The target is the thiol:disulfide interchange protein from Novipirellula.

Target sequence: MSHVDKLKTSIVLLLVIFACQFQSASAQDVQWTHSPEQAVQWANQSKRMIIVSVGASWCHYCKKMDRDVWRNPTVARAIASEYVPLKLTDDQHRNLIKSMQISGYPATLIFTPDRRLVARMDGYVAPEKVLQTMQTLRVSIPPAPQVSRRVNPRL

Starting minibinder sequence: MAFEKLDKEDAEVVLFLGIPPEKAPNYTVEKEPIGDGRYIAYVANDDEEAYYEYRIKNGEVYERELD

Co-folded model of the target and the binder:
């Protein structure tokens, strides 16, 4: 095997590895569930946090977040590997959105698997900030609160 | 009070947040399973508290407030 052939082989292997990484990173948008029940079941089974995107079809900045954040390959890869992605829309999930006290779109929320809110980002947020928030939560998951149990509720 | 079947949108509040509709996020919630897909939810903030019973069957949610 000549010296030139070994160099060409090494370059091709590096390009293939590099291309495979790019294809994986760019091959998939966030695969949203639209069912809060399914999101809860998945989070309970996987012990993953839930990232929630809240918006509406008429919302201009929601479309901008779709393009900049949810179709960003680095964001999509991070979510696919570690989160349950739930999308809520004004026309499908009105009562849940109201119960989360969301009064404007877009909004991005992160919950623990047992549905404690650990991050809220109101309005348009750049992909770097979303990634930073996700990374911070990976390293510094807050402890679960101590839950007081009332043994004798007046039933 | 008698059980009320929650509509889909209110059922989603209970399924996801585990609280009575329109109580989040201003309340703390403690849940106690009591068997057969039922649980008691104790809901409280600084000003008030309440107990609810939920029954969940086949994705349907029934609610009653306890005295």
């Amino acid at each position: 095997m000549s010296h030139v052939d070994k160099l060409k082989t090494s370059i091709v292997l590096l390009l293939v590895i590099f291309a495979c990484q790019f294809q994986s990173a760019s091959a998939q948008d966030v695969q949203w569930t639209h069912s809060p029940e399914q999101a809860v079941q998945w989070a309970n089974q996987s012990k993953r946090m839930i990232i929630v995107s809240v918006g509406a079809s008429w919302c201009h900045y929601c479309k901008k977040m779709d393009r900049d954040v949810w179709r960003n390959p680095t964001v999509a890869r991070a979510i696919a590997s570690e989160y349950v992605p739930l999308k809520l829309t004004d026309d499908q999930h009105r009562n849940l959105i109201k119960s989360m006290q969301i009064s404007g779109y877009p909004a991005t929320l992160i919950f623990t698997p047992d549905r404690r809110l650990v991050a809220r980002m109101d309005g348009y947020v750049a992909p770097e900030k979303v990634l930073q928030t996700m990374q911070t939560l990976r390293v510094s998951i807050p402890p679960a609160p101590q839950v007081s149990r009332r043994v004798n509720p007046r039933l | 009070m008698a059980f009320e079947k929650l509509d889909k949108e209110d059922a989603e509040v209970v399924l996801f947040l585990g609280i009575p509709p329109e109580k989040a996020p201003n309340y703390t919630v403690e849940k106690e399973p009591i068997g057969d897909g039922r649980y008691i939810a104790y809901v409280a903030n600084d000003d008030e508290e309440a107990y609810y019973e939920y029954r969940i069957k086949n994705g349907e949610v029934y609610e009653r407030e306890l005295d």

Every structure and outcome here came from computational prediction, and none from an experiment.

The first mutant changed the binder's L to Q at position 15, in the first helix, where the leucine lay against target E37. Taken on its own, the mutation appeared to disfavor predicted binding strongly. No reliable bound structure emerged. Leucine may have supplied nonpolar cover for the glutamate's carbon chain, or steadied the helix, in a way that polar glutamine could not.

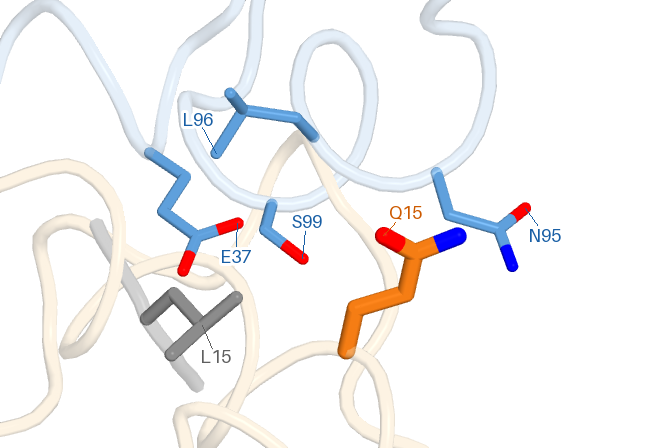
L to Q at position 15, overlaid on the earlier pose near target E37, N95, L96 and S99, with the old side chain gray, the new one orange and target residues blue. The close-ups each come from a single predicted structure, whose polar contacts are dashed; the description keeps to bonds found in a majority of the models.

The next mutant combined F to R at position 16, E to Y at position 30 and D to P at position 67. Binder F16 sat among target P36, V40, I50, L86, L96, M100, F111 and R115, and its backbone hydrogen-bonded to R115. Strand residue E30 grazed target R149 and R150, while terminal D67 had no lasting partner. There was reason to expect much weaker binding. The complex could not be placed with confidence. Burying a charge in that hydrophobic pocket was the likeliest problem, though it was not tested separately.

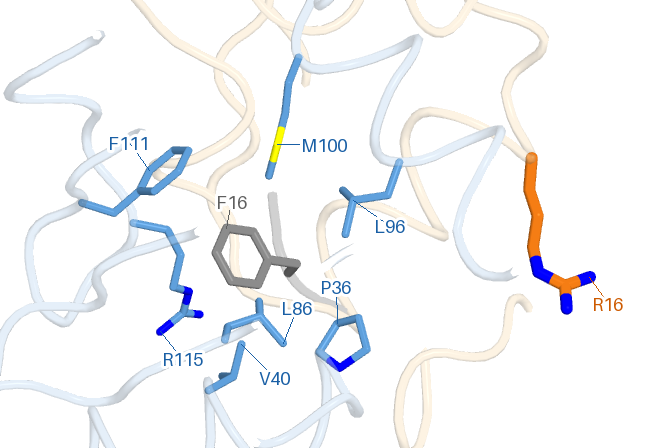
F to R at position 16, overlaid on the earlier pose among target P36, V40, L86, L96, M100, F111 and R115.

Then came D to A at position 10, L to I at position 17 and A to Y at position 24. On the binder's helix, D10 hydrogen-bonded to target N95, and L17 touched target L96, S99 and M100. Loop residue A24 rested on target S99. Against the current lead, still the starting design, this was predicted to be a far poorer binder. Its binding mode was unresolved. A lost hydrogen bond, a beta-branched residue in the helix and a bulkier loop could each have contributed.

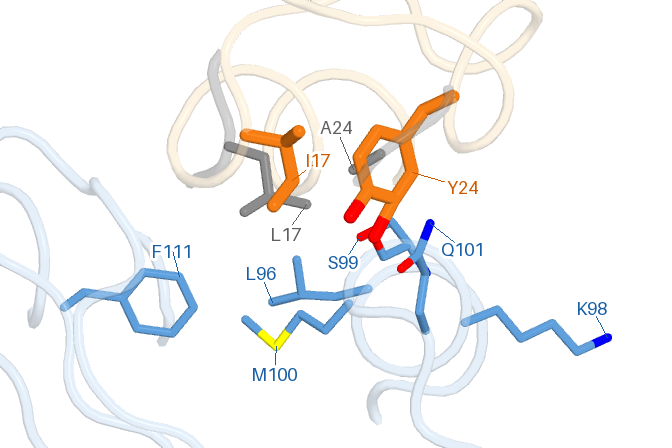
L to I at position 17 and A to Y at position 24, with target L96, K98, S99, M100, Q101 and F111.

A single mutation, F to Y at position 16, added a hydroxyl to the ring that occupied the pocket around target L86 and F111. By itself, it appeared to work heavily against modelled binding. No dependable pose was found. The pocket probably had no room for the hydroxyl, or no partner to replace the water it would shed on burial.

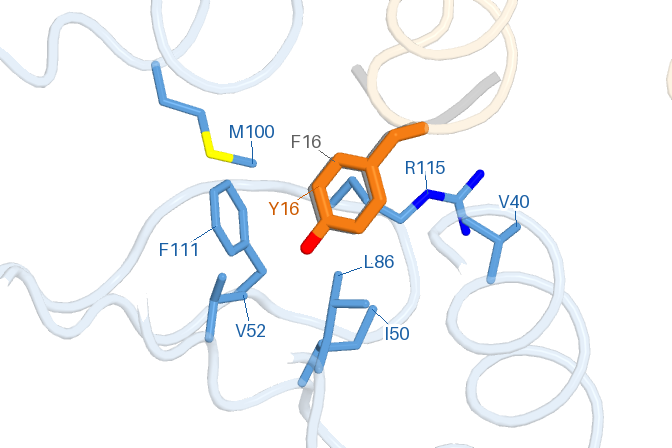
F to Y at position 16, with target V40, I50, V52, L86, M100, F111 and R115.

Next was P to R at position 25, where the binder's loop touched target Q101. Binding was expected to be weaker. The arrangement of the complex was uncertain, so new contacts could not be read. A charged side chain may have been a poor match for nearby nonpolar residues such as target M100.

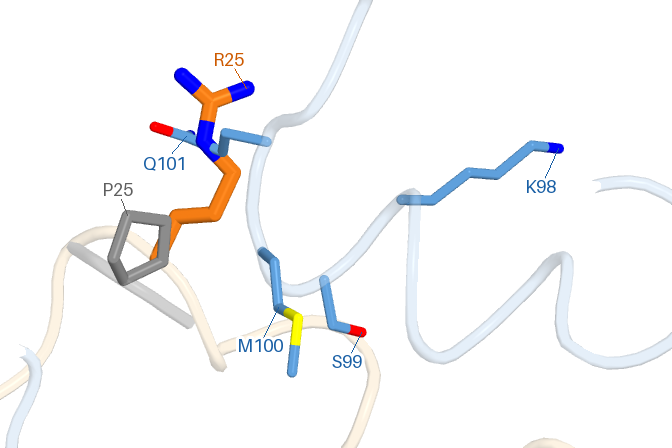
P to R at position 25, overlaid on the earlier pose beside target K98, S99, M100 and Q101.

Another mutant carried F to L at position 16, A to N at position 24 and E to K at position 49. Binder F16 filled the pocket, A24 met target S99, and strand residue E49 formed a salt bridge with target R150. Compared with the current lead, the mutant was predicted to bind less well. The binder shifted, with L16 reaching only target L86, L96 and F111, N24 staying on S99, and K49 finding no stable partner. Binder L15 gained a backbone hydrogen bond to target R115 and T28 met R150, but E9 lost its hydrogen bond to the target N95 backbone. An underfilled pocket and the reversed charge were both plausible costs.

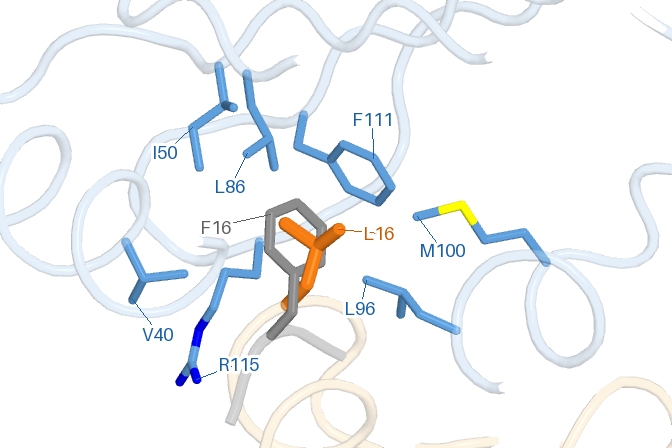
F to L at position 16, with target V40, I50, L86, L96, M100, F111 and R115.

The following mutations were V to T at position 13, N to S at position 26 and Y to V at position 51. Helical V13 lay against target N95, L96 and S99, while binder N26 and Y51 only brushed target Q101 and R150, respectively. Together they appeared to disfavor predicted binding sharply. No convincing complex formed in the model. Threonine's hydroxyl may have been unwelcome beside target L96, but the other mutations could also have been responsible.

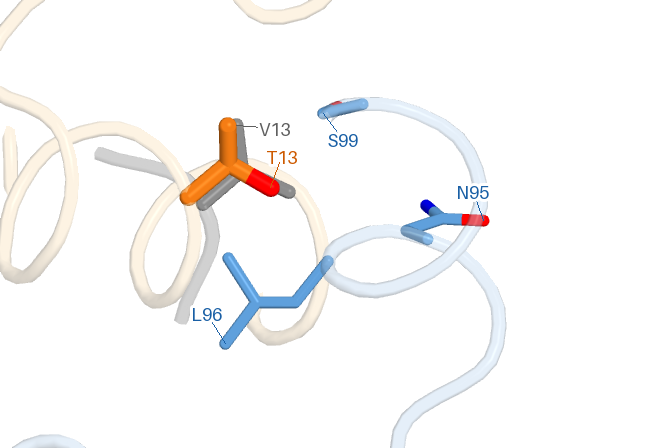
V to T at position 13, with target N95, L96 and S99.

A to I at position 24 enlarged the small loop residue resting on target S99. There was reason to expect that this made binding much weaker. The binder had no well-defined placement. Isoleucine may have crowded a close approach, consistent with the larger tyrosine and asparagine also appearing in poorer mutants.

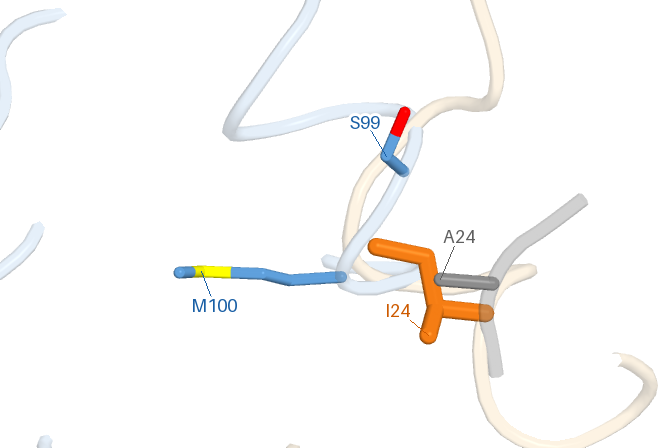
A to I at position 24, overlaid on the earlier pose near target S99 and M100.

P to M at position 25 replaced the loop proline that touched target Q101. Against the current lead, this was predicted to give a better binder, and the mutant became the new lead. M25 reached target M100, F111 and L117, and made a backbone-to-backbone hydrogen bond with target S99. Its flexible, uncharged side chain probably suited this hydrophobic patch better than either compact proline or charged arginine.

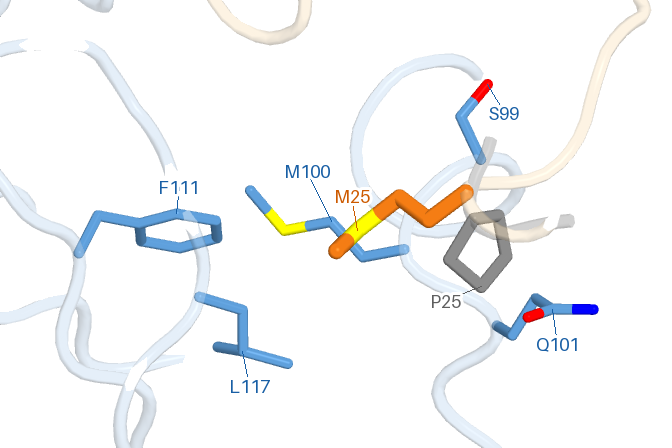
P to M at position 25, with target S99, M100, Q101, F111 and L117.

L to F at position 17 followed, at a helical site now touching target L96, S99, M100 and F111. Taken on its own, the mutation appeared to favor predicted binding, and it was carried forward. F17 kept L96, M100 and F111 but left S99. Binder E12 gained packing and a hydrogen bond with target H93, and P21 met S99. Meanwhile, binder A24 lost contact with target Q101, and M25 lost both M100 and its hydrogen bond to S99. The broader ring may have covered the hydrophobic surface well enough to outweigh those losses.

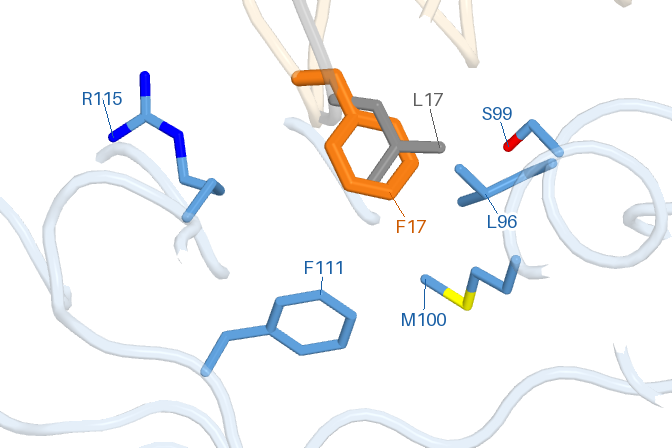
L to F at position 17, with target L96, S99, M100, F111 and R115.

The next mutant joined D to S at position 7, L to Q at position 15 and E to R at position 65. Binder L15 leaned on target E37, whereas loop residue D7 and strand residue E65 had no persistent contacts. Weaker binding was expected. Q15 still touched E37, and S7 and R65 stayed free of the target. The contacts did not explain the decline, though the earlier result made glutamine the suspect.

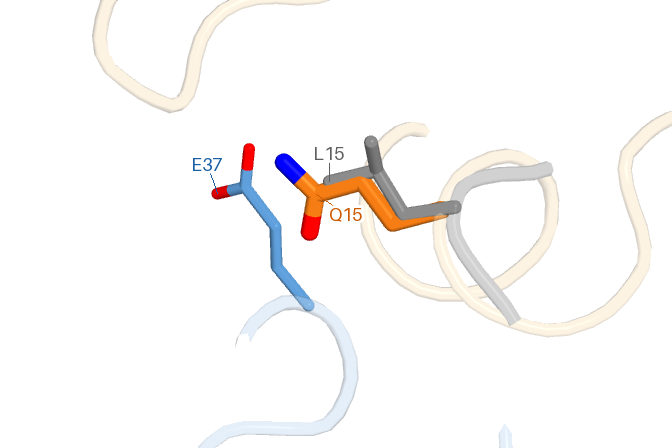
L to Q at position 15, beside target E37.

L to Q at position 15 was then made alone in the current lead, again replacing the leucine against target E37. It was predicted to leave a much poorer binder. No trustworthy pose remained. Glutamine was therefore sufficient to cause a loss, and the mutations at binder positions 7 and 65 had seemingly softened it.

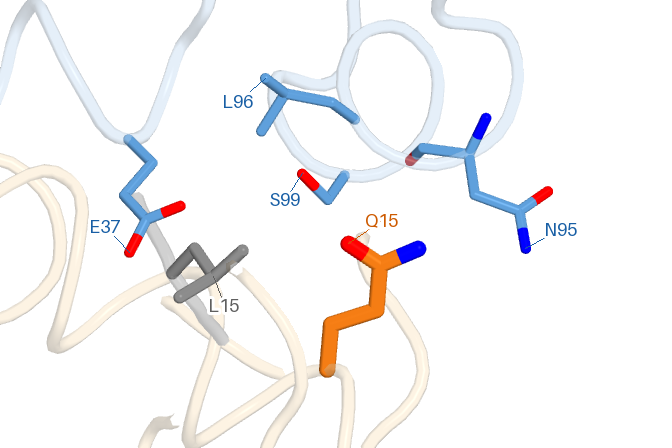
L to Q at position 15, overlaid on the earlier pose near target E37, N95, L96 and S99.

Another combination was D to S at position 7, I to V at position 19 and E to R at position 65. None of these binder residues, including I19 in the loop after the helix, held a regular target contact. As a group, the mutations appeared to favor modelled binding, and all were kept in the new lead. The replacements also stayed off the target. Elsewhere, binder V13 gained target L96 and M25 gained M100 and Q101, while P21 lost its packing on S99. Reduced negative charge or a subtle loop adjustment may have helped indirectly, but no single mutation could be credited.

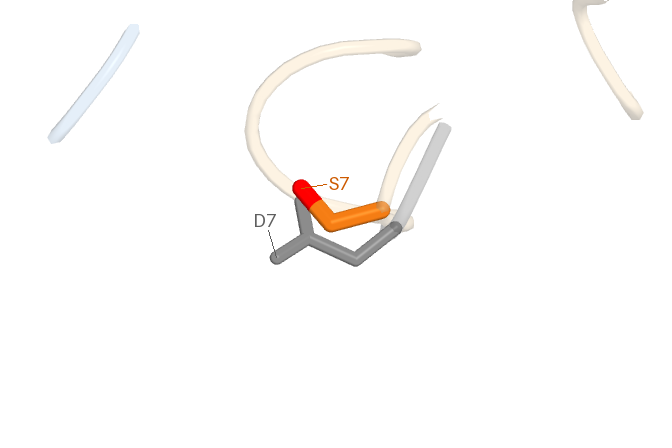
D to S at position 7, with no target residue close enough to be drawn.

L to Q at position 15 was next paired with K to Y at position 23 and Y to F at position 52. Of these binder residues, only L15 consistently touched the target, at E37. There was reason to expect weaker binding. Q15 merely skimmed target E37 and V40, and neither new aromatic residue engaged. Binder E12 lost its hydrogen bond to target H93, and L66 left target P153. Glutamine was again the probable liability.

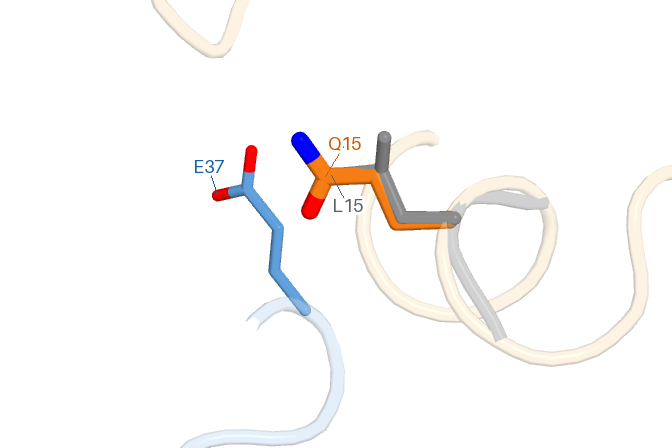
L to Q at position 15, shown with target E37.

M to F at position 25 altered the loop residue lying across target M100, Q101 and L117. Against the current lead, it was predicted to give a far poorer binder. F25 kept those neighbors and added target F111, but binder V13 lost target L96. The rigid ring may have nudged the helix out of place where methionine could bend to fit.

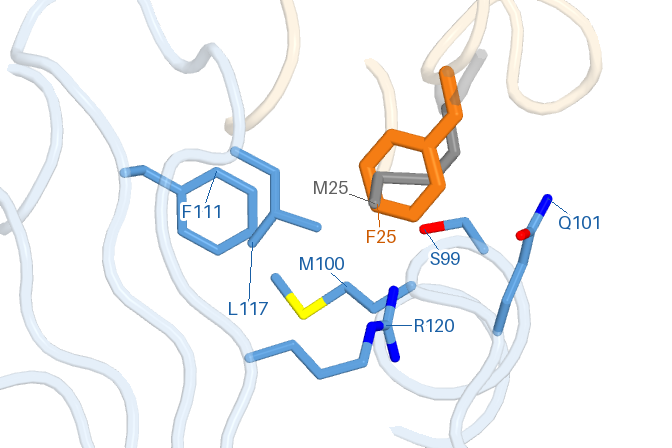
M to F at position 25, with target S99, M100, Q101, F111, L117 and R120.

A further mutant combined E to D at position 12, K to Y at position 23 and M to F at position 25. Helical E12 touched target P36, H93 and L96 and hydrogen-bonded to H93. Binder K23 had no regular partner, and M25 covered target M100, Q101 and L117. The set appeared to disfavor predicted binding. The shorter D12 retained only P36, Y23 remained unengaged, and F25 again added F111. Binder E9 gained hydrogen bonds to the backbone of target R94 and N95, which may explain why the loss was milder than with F25 alone.

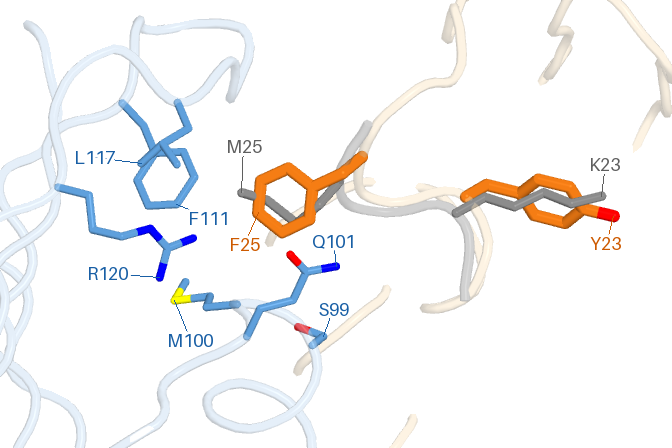
M to F at position 25 and K to Y at position 23, with target S99, M100, Q101, F111, L117 and R120.

F to N at position 16 exchanged the ring buried among target V40, I50, L86 and their neighbors for a small amide. Binding was expected to be far weaker. The prediction settled on no credible complex. Asparagine probably left the pocket both underfilled and poorly matched in polarity.

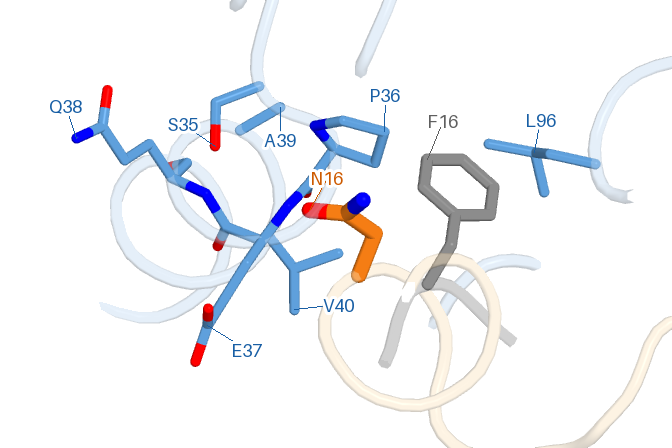
F to N at position 16, overlaid on the earlier pose near target S35, P36, E37, Q38, A39, V40 and L96.

E to R at position 9 reversed the charge of a helical residue resting on target N95. Relative to the current lead, it was predicted to make a poorer binder. R9 still touched N95, but binder E12 lost its packing and hydrogen bond with target H93. Repulsion from nearby target K98 may have unsettled this end of the helix.

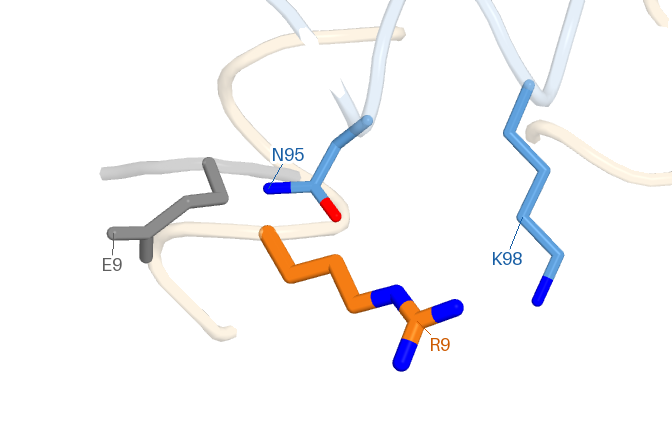
E to R at position 9, with target N95 and K98.

The next mutant carried P to H at position 21, Y to L at position 42 and E to Q at position 49. Loop residue P21 grazed target S99. On the binder's strands, Y42 lay against target V147 and R149, and E49 touched target R150 and hydrogen-bonded to its backbone. Jointly, the mutations appeared to disfavor predicted binding strongly. H21 still only grazed S99, L42 scarcely reached target R150 and V151, and Q49 disengaged. Binder M25 lost target Q101, Y51 lost its hydrogen bond to the V151 backbone, and L66 lost P153. Removing an aromatic face and a negative charge probably loosened the sheet's hold on the target's arginine-rich tail, although the individual effects were not separated.

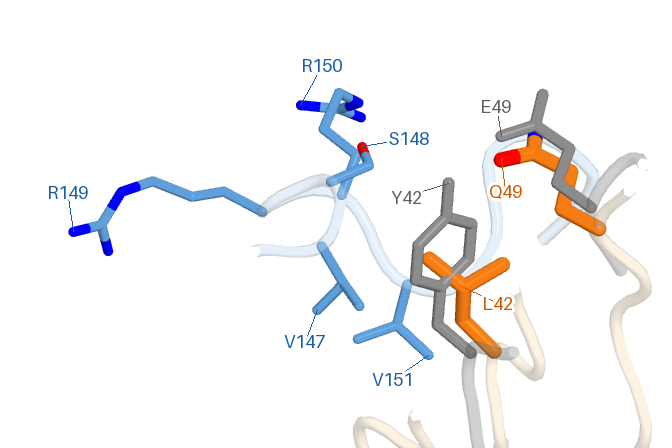
Y to L at position 42 and E to Q at position 49, with target V147, S148, R149, R150 and V151.

The best design overall carried D to S at position 7, L to F at position 17, I to V at position 19, P to M at position 25 and E to R at position 65. It was predicted to bind far better than the starting design, with a confidently modelled interface.

Final sequence: MAFEKLSKEDAEVVLFFGVPPEKAMNYTVEKEPIGDGRYIAYVANDDEEAYYEYRIKNGEVYERRLD

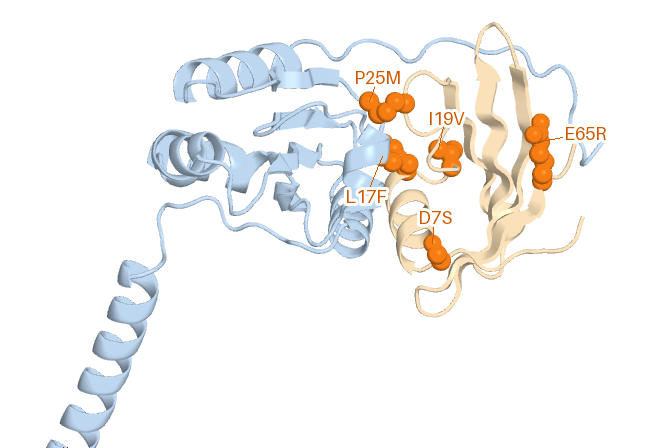
The final complex, with the target pale blue, the binder pale orange and side chains that differ from the start as orange spheres.

For this target, the predictions favored a hydrophobic center: binder F16 in the pocket around target L86 and F111, F17 over L96, M100 and F111, and flexible M25 reaching L117. Around it, they favored nonpolar binder L15 against target E37, a small residue at position 24, and acidic E9, with E12 long enough to reach target H93. The binder's sheet held the target's tail through aromatic Y42 and Y51 and acidic E30, E49 and E53, the first and last of these acids forming salt bridges with target R149 and R154, though these positions were never tested singly. The predictions argued against polar or smaller side chains at binder position 16, glutamine at 15, bulk at 24, arginine at 9, and either arginine or phenylalanine at 25.